How can a binder cover exposed hydrophobic side chains while also accommodating the charges around them? That is the problem at this site on a gamma-glutamylcyclotransferase family protein from Bacillaceae, where phenylalanines and leucines lie among glutamates, arginines and lysines.

Target sequence: MKLFVYGTLMTGEGNHFFLTKARRLADRARVKGDLYDTGFGYPALVRGDGDVWGELYEVTSELLPAIDELEGFRAGRNWNLYYRTTTDVITNFGLQKALVYYYNKPVQSGNKIYSGDWKARS

Starting nanobody: EVQLQESGGGLVQAGGSLRLSCAASGSILSNGPFGWYRQAPGKQREVVAVIFSLGYTFYVDSVKGRFTISRDNAKNTVYLQMNSLKPEDTAVYYCNVYDRMLDLFDEWGKGTLVTVSS

Folding the sequences together gives this model.
């Protein structure tokens, strides 16, 4: 399965540990959307017309439940902090379908990351 | 809210073993990943091992095969068994619970010092 990551799971970020055995498919990729700082040490991706930069990985079915737990998502749960769905990911080798986590709480306009890049948030 | 208390650190010769414990108050261990991290003098804090509520475990490569993370849900306690210790394992060891659903991202214990003499 393909997973697009844009926050703490990226290379050099605090949770990248969980992906060290996953195959990296793209070092730099993007999705359509808007990026916000949650203020809790992780970003929020919401739907929108901007560009959000990240990395693309191949993940196993065994790893995916652990990533879900990290993101605060569980299939069939009444409410989740993030929702996992499929989106189009733009790479240097074409358009790819991949899993992504969308934030499921209101965002504050003053916390928008205009670069669309968590690594360039300050 | 959660409170974390690490114990089990100490001075040990290279090749020795230690077992660290982290007691958590509340129900956090049943709902989110639990991790051991370490910080050596002059270095950034690094992940050592993580255990998830479904039993999945992850280890940094430098400790794989030597360290084992486990949990006892009845005691709300997570353990780190450290075998074949090396001087480079010398650090303050911290436990952390990481649960975005509960906004537990920065909840750390006070740490326990592990010193491995050559």
């Amino acid at each position: 399965m393909k997973l697009f990551v844009y926050g703490t799971l990226m290379t050099g970020e605090g949770n990248h540990f969980f992906l060290t055995k996953a195959r990296r498919l793209a070092d730099r990729a993007r999705v359509k959307g808007d990026l916000y700082d949650t203020g809790f040490g992780y970003p929020a991706l919401v739907r929108g017309d901007g560009d959000v930069w990240g990395e693309l990985y191949e993940v196993t079915s065994e790893l995916l439940p652990a990533i879900d737990e990290l993101e605060g998502f569980r299939a069939g749960r009444n409410w989740n902090l993030y929702y996992r769905t499929t989106t189009d990911v733009i790479t240097n080798f074409g358009l790819q379908k991949a899993l992504v986590y969308y934030y499921n709480k209101p965002v504050q306009s003053g916390n928008k990351i205009y670069s669309g890049d968590w690594k360039a948030r300050s | 809210e959660v409170q974390l208390q690490e114990s089990g650190g100490g001075l040990v010769q290279a090749g020795g073993s230690l077992r660290l414990s982290c007691a958590a108050s509340g129900s956090i261990l049943s709902n989110g990943p639990f991790g051991w991290y370490r910080q050596a003098p002059g270095k950034q804090r690094e992940v050592v091992a993580v255990i998830f509520s479904l039993g999945y475990t992850f280890y940094v490569d430098s400790v794989k095969g030597r360290f084992t993370i486990s949990r006892d849900n009845a005691k709300n306690t997570v353990y780190l068994q450290m075998n074949s210790l090396k001087p480079e394992d010398t650090a303050v060891y911290y436990c952390n619970v990481y649960d975005r659903m509960l906004d537990l991202f920065d909840e750390w214990g006070k740490g326990t010092l592990v010193t491995v003499s050559s």

All structures and binding effects here come from computation rather than experiment. Numbering runs sequentially along each chain, not by an antibody scheme. Replacements are always in the binder, and each variant is compared with the parent sequence, the best design so far.

## Variant 1

In the binder's CDR2 loop, F52 rests against target F18, A66 and E69, L54 grazes P65 and E69, and Y56 meets A66. What does F52K+L54I+Y56L do?

Predicted affinity is far lower, and no reliable pose emerges. Placing lysine's charge beside a phenylalanine may be costly, though its effect is not isolated.

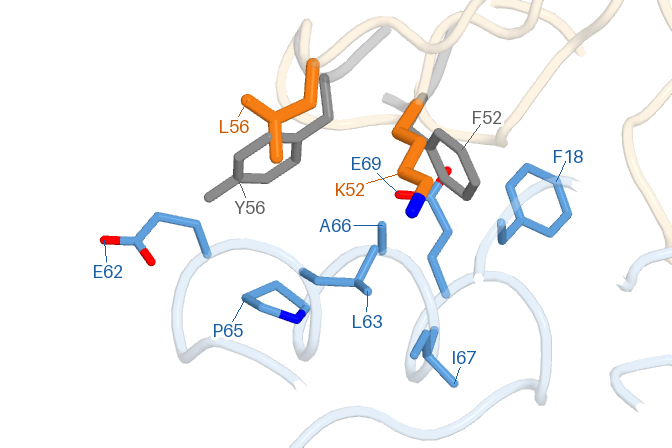
F52K and Y56L laid onto the parent's pose near target F18, A66 and E69, with old side chains gray, new ones orange and target residues blue. In every panel, a dashed line is a polar contact in that particular model; a bond that most other predictions lack is treated as absent in the text.

## Variant 2

Binder F58 touches target F17. In CDR3, M101 lies against target G72, R77, W79 and L81, while L104 has no lasting partner. How does F58L+M101L+L104N fare?

Predicted affinity is higher, making this the parent sequence. L58 reaches target F17, F18 and K21, L101 keeps only W79, and N104 stays free. Broader coverage of the phenylalanine pair may contribute.

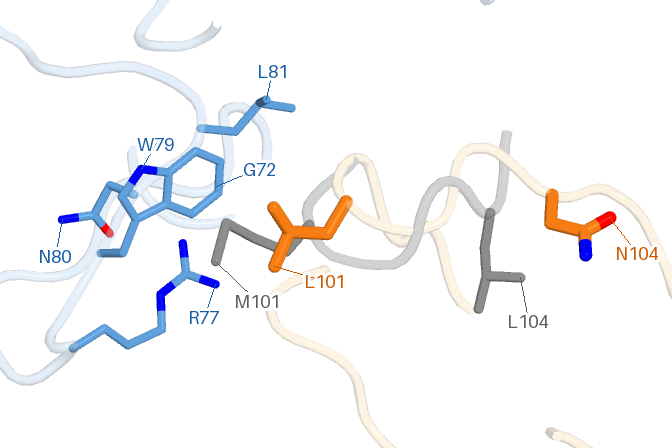
M101L and L104N, with target G72, R77, W79 and L81.

## Variant 3

S53 in CDR2 hydrogen-bonds to target E69 through both backbone and side chain. What happens with S53N?

The variant has much lower predicted affinity and cannot be placed with confidence. Asparagine can also donate hydrogen bonds, so serine's size and geometry probably matter beyond its polarity.

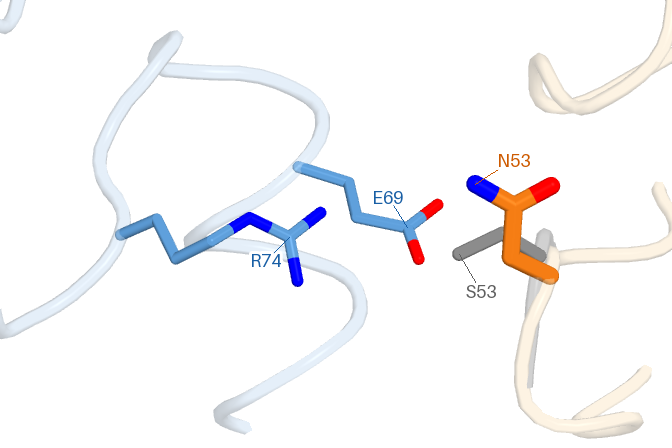
S53N beside target E69 and R74.

## Variant 4

Binder L58 sits against target F17, F18 and K21. What follows from L58Q?

Predicted affinity falls sharply, leaving no dependable pose. A polar amide likely pays to shed water beside these aromatic rings without gaining hydrogen bonds in return.

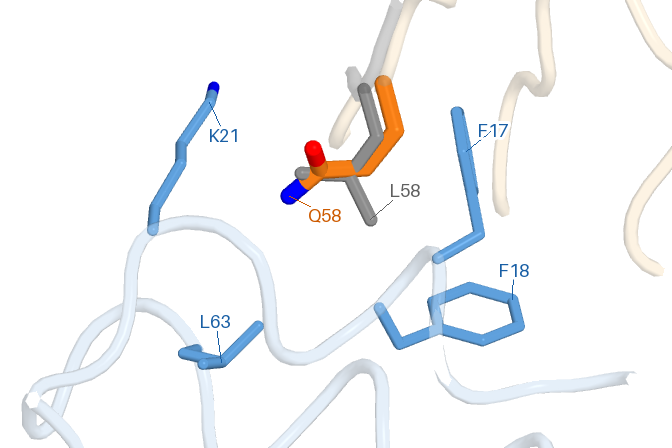
L58Q near target F17, F18 and K21.

## Variant 5

V50 in CDR2 also touches target F17 and F18. How does V50L compare?

Its predicted affinity is lower. L50 meets both rings, but binder D103 loses contact with target F40. The larger side chain may shift how the binder sits.

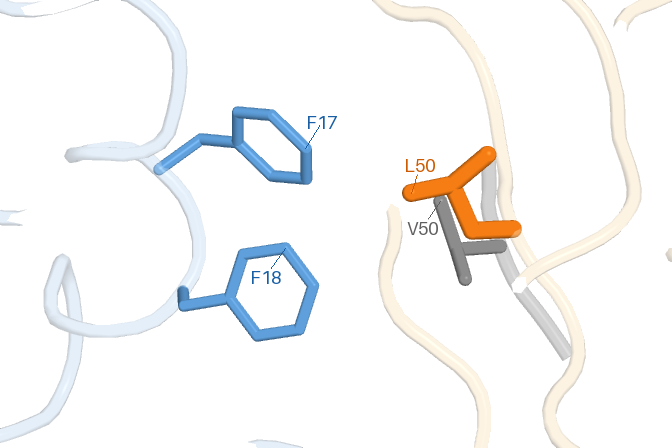
V50L against target F17 and F18.

## Variant 6

Binder S53 bonds to target E69, Y56 covers E62, L63 and A66, Y59 brushes F17, and L101 meets W79. What comes of S53V+Y56R+Y59W+L101S?

Predicted affinity is far lower, with the pose unresolved. Losing the serine hydroxyl is a plausible cause, although the other replacements could contribute.

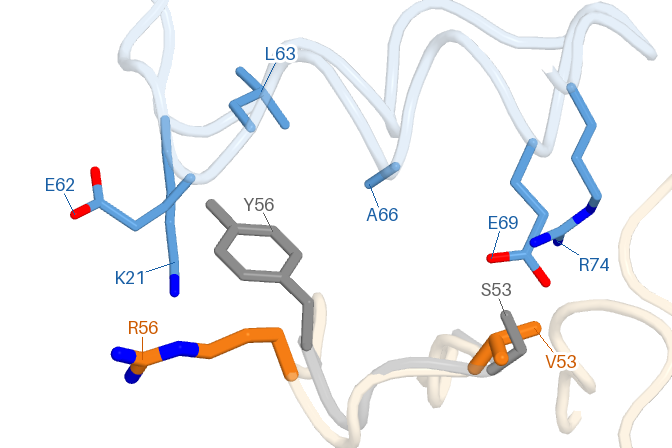
Y56R and S53V laid onto the parent's pose near target E62, A66 and E69.

## Variant 7

N31 in CDR1 skims target E69, R74 and R77, L58 contacts F17, F18 and K21, and Y98 in CDR3 leans on L70. Where does N31S+L58T+Y98V lead?

It leads to much lower predicted affinity and no trustworthy pose. Threonine, like glutamine, may be too polar for position 58.

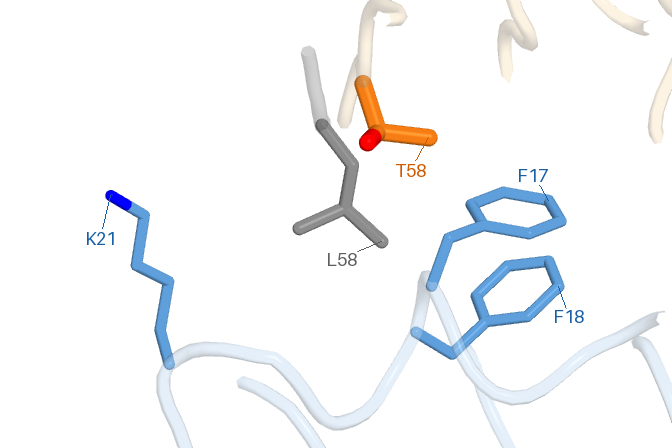
L58T beside target F17, F18 and K21.

## Variant 8

P33 in CDR1 lies against target F18 and L70. What is the effect of P33I?

Predicted affinity rises, and the replacement is kept. I33 contacts target E69 and L70, while binder L101 gains target G72. A branched hydrocarbon may fit this space better, or removing proline may relax the loop.

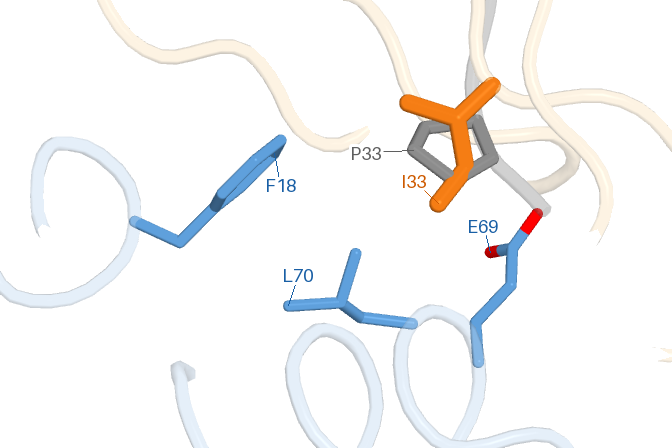
P33I among target F18, E69 and L70.

## Variant 9

Binder R100 forms a salt bridge with target E71 and lies along Y42, L81 and Y82. Binder Y56 covers target E62, L63 and A66, and Y98 meets L70. What about Y56M+Y98V+R100M?

Predicted affinity is lower. M56 retains only target L63, V98 loses steady contact, and M100 touches Y42 and L70. The missing salt bridge and reduced packing could both matter.

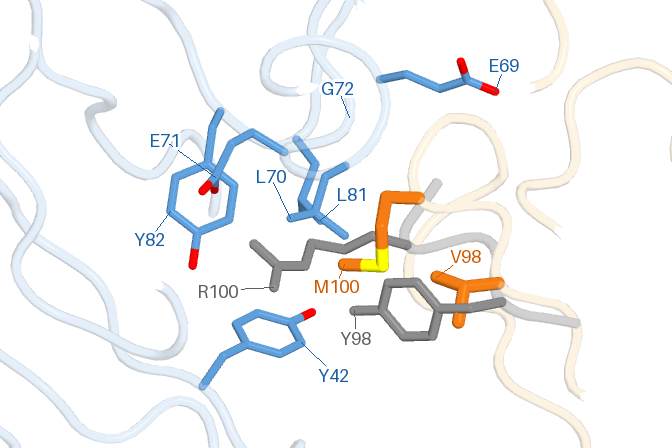
R100M and Y98V near target Y42, L70 and E71.

## Variant 10

Binder F52 contacts target F18, A66 and E69, S53 bonds to E69, L54 grazes it, and L58 meets F17, F18 and K21. How does CDR2 respond to F52Y+S53I+L54W+L58I?

Predicted affinity drops steeply, and no convincing pose remains. Isoleucine cannot supply serine's side-chain hydrogen bond, and the added bulk may crowd the loop.

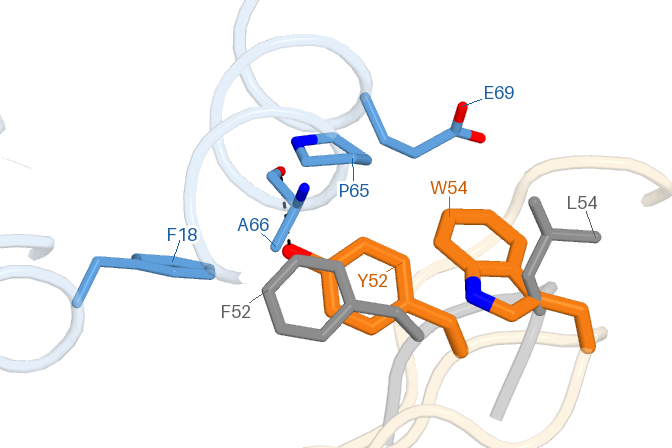
F52Y and L54W near target F18, P65, A66 and E69.

## Variant 11

Binder Y59 only brushes target F17. What does Y59I change?

Predicted affinity is about the same, so the parent sequence stays. I59 makes equally marginal contact, suggesting that this side chain contributes little.

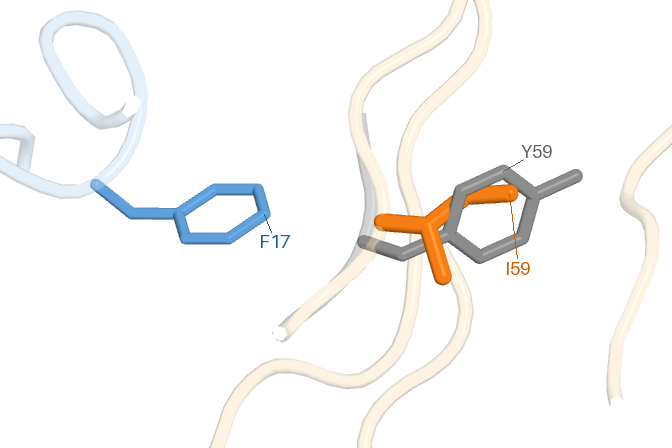
Y59I beside target F17.

## Variant 12

In the current parent sequence, D103 in CDR3 forms a salt bridge with target K105. What results from D103E?

The variant has higher predicted affinity and is carried forward. E103 preserves the bridge and also rests on target F40, probably thanks to its extra methylene. This comes despite binder K64 approaching the like charge of target K21.

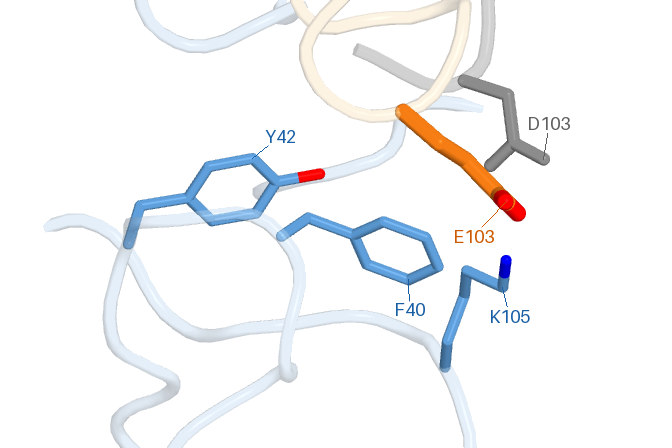
D103E with target F40, Y42 and K105.

## Variant 13

Binder F52 and L58 together cover the target's F17 and F18 patch, S53 bonds to E69, and E103 engages F40 and K105. What does F52L+S53F+L58G+E103T bring?

Predicted affinity is far lower. Without a reliable pose the cause is uncertain, but the variant gives up hydrophobic bulk at 52 and 58, a hydroxyl at 53 and a charge at 103.

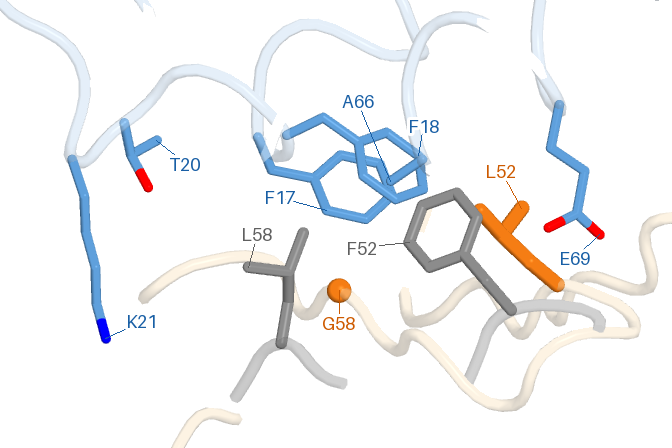
F52L and L58G near target F17, F18, A66 and E69.

## Variant 14

G32 in CDR1 lightly touches target E69. What happens when G32A adds a methyl group?

Predicted affinity goes down. A32 still just reaches E69, but binder I33 loses target F18, R100 its hydrogen bond to T8, and E103 its contact with F40. Glycine may permit a backbone shape that helps seat other residues.

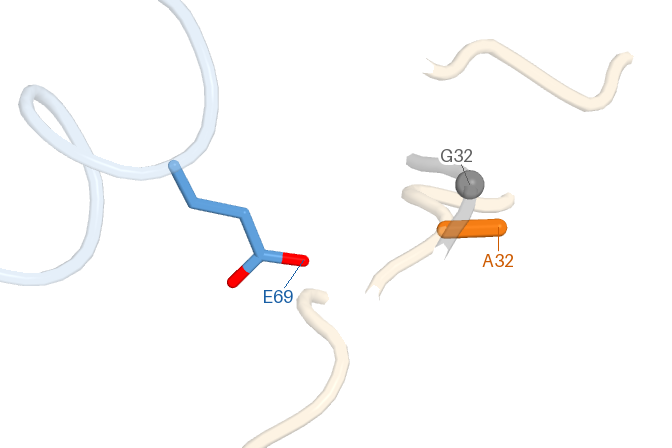
G32A beside target E69.

## Variant 15

Binder N31 skims target E69 and R74, G32 grazes E69, and Y98 rests on L70. How does N31D+G32A+Y98R turn out?

Predicted affinity is essentially unchanged, and the parent sequence stands. D31 forms a salt bridge with target R74, while R98 hydrogen-bonds to N15 and touches F18. Binder I33 and R100 again lose target F18 and T8, respectively, and K64 moves away from target K21. The new interactions may offset a cost from alanine.

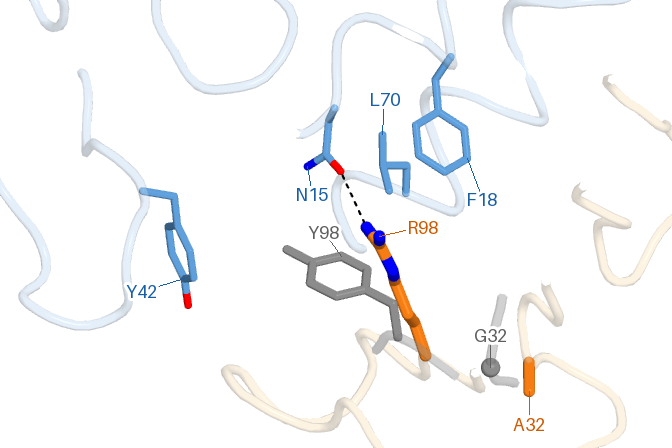
Y98R and G32A with target N15, F18 and L70.

## Variant 16

Binder Y56 spans target E62, L63 and A66, E103 pairs with K105, and both E103 and N104 now touch F40. What follows from Y56M+E103D+N104L?

The result is lower predicted affinity. M56 keeps only target L63, and D103 and L104 have no steady partners, although binder F105 picks up F40. Shortening the acid plausibly undoes its earlier benefit.

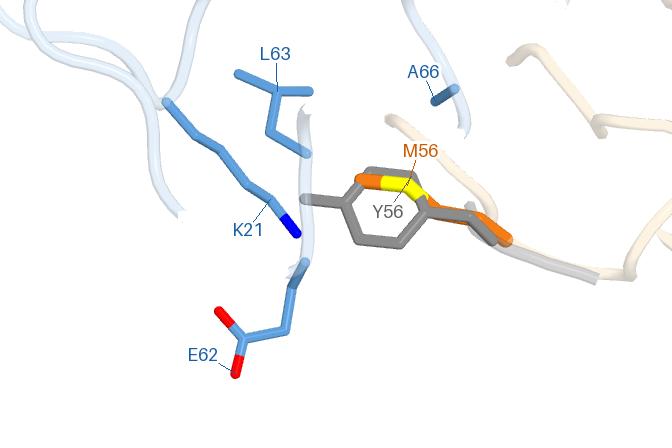
Y56M near target E62, L63 and A66.

## Variant 17

Binder R100 bonds to target T8 and E71 amid Y42, L81 and Y82. Binder Y59 brushes target F17, Y98 meets L70, and L101 contacts G72 and R77. How does Y59S+Y98R+R100W+L101F compare?

Predicted affinity is lower despite new contacts. R98 hydrogen-bonds to target N15, W100 touches Y42 and L70 and bonds to the latter's backbone, and F101 adds F73 and R74. These may not repay the lost salt bridge to E71.

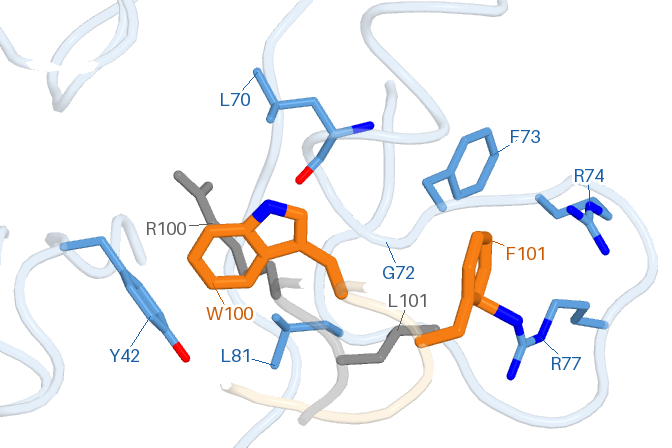
R100W and L101F near target Y42, L70, F73 and R77.

## Variant 18

Binder Y56 covers target E62, L63 and A66, and L58 meets F17, F18 and K21, while D99 and F105 in CDR3 lack steady partners. What does Y56M+L58F+D99S+F105L do?

Predicted affinity is higher, and all four replacements are kept. M56 touches target L63, F58 spans F17, F18 and L63, and S99 and L105 remain free. Elsewhere, binder S53 gains a hydrogen bond to target R74 and L101 adds F73 and R74, while some packing by binder I33, V50 and E103 is lost.

Y56M earlier accompanied lower predicted affinity, and L58F restores a starting residue. They may suit each other, but no single replacement can take the credit.

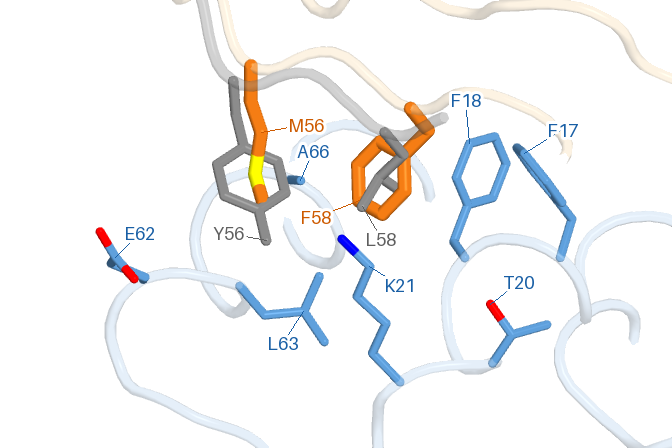
L58F and Y56M near target F17, F18 and L63.

## What the target favors

Variant 18 is the best design overall, with a confidently modelled interface and far higher predicted affinity than the starting nanobody.

Final sequence: EVQLQESGGGLVQAGGSLRLSCAASGSILSNGIFGWYRQAPGKQREVVAVIFSLGMTFYVDSVKGRFTISRDNAKNTVYLQMNSLKPEDTAVYYCNVYSRLLENLDEWGKGTLVTVSS

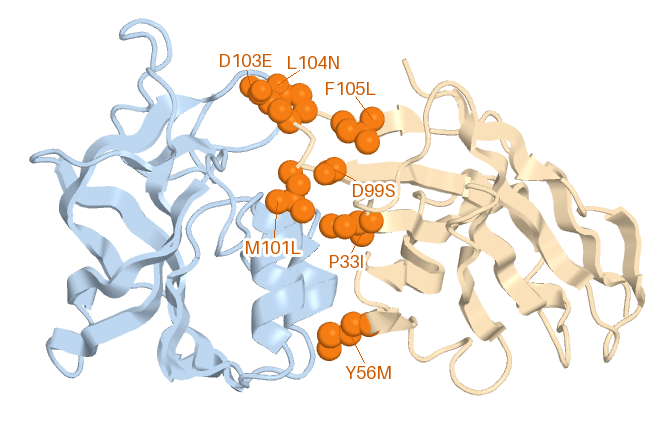
The final complex, with the target pale blue, the binder pale orange and side chains that differ from the start as orange spheres.

The predictions favor hydrophobic cover for target F17 and F18, supplied by binder V47, V50, F52 and, depending on context, leucine or phenylalanine at 58. Around target E69 and L70, they favor a small hydrogen-bonding serine at 53 and isoleucine over proline at 33. In CDR3, they favor long charged side chains that both pair and pack: R100 with target E71 and Y42, and E103 with target K105 and sometimes F40.

Single replacements argue against a polar amide at 58 and against enlarging S53, V50 or G32. Combined replacements suggest, less firmly, that F52 and R100 should also be preserved.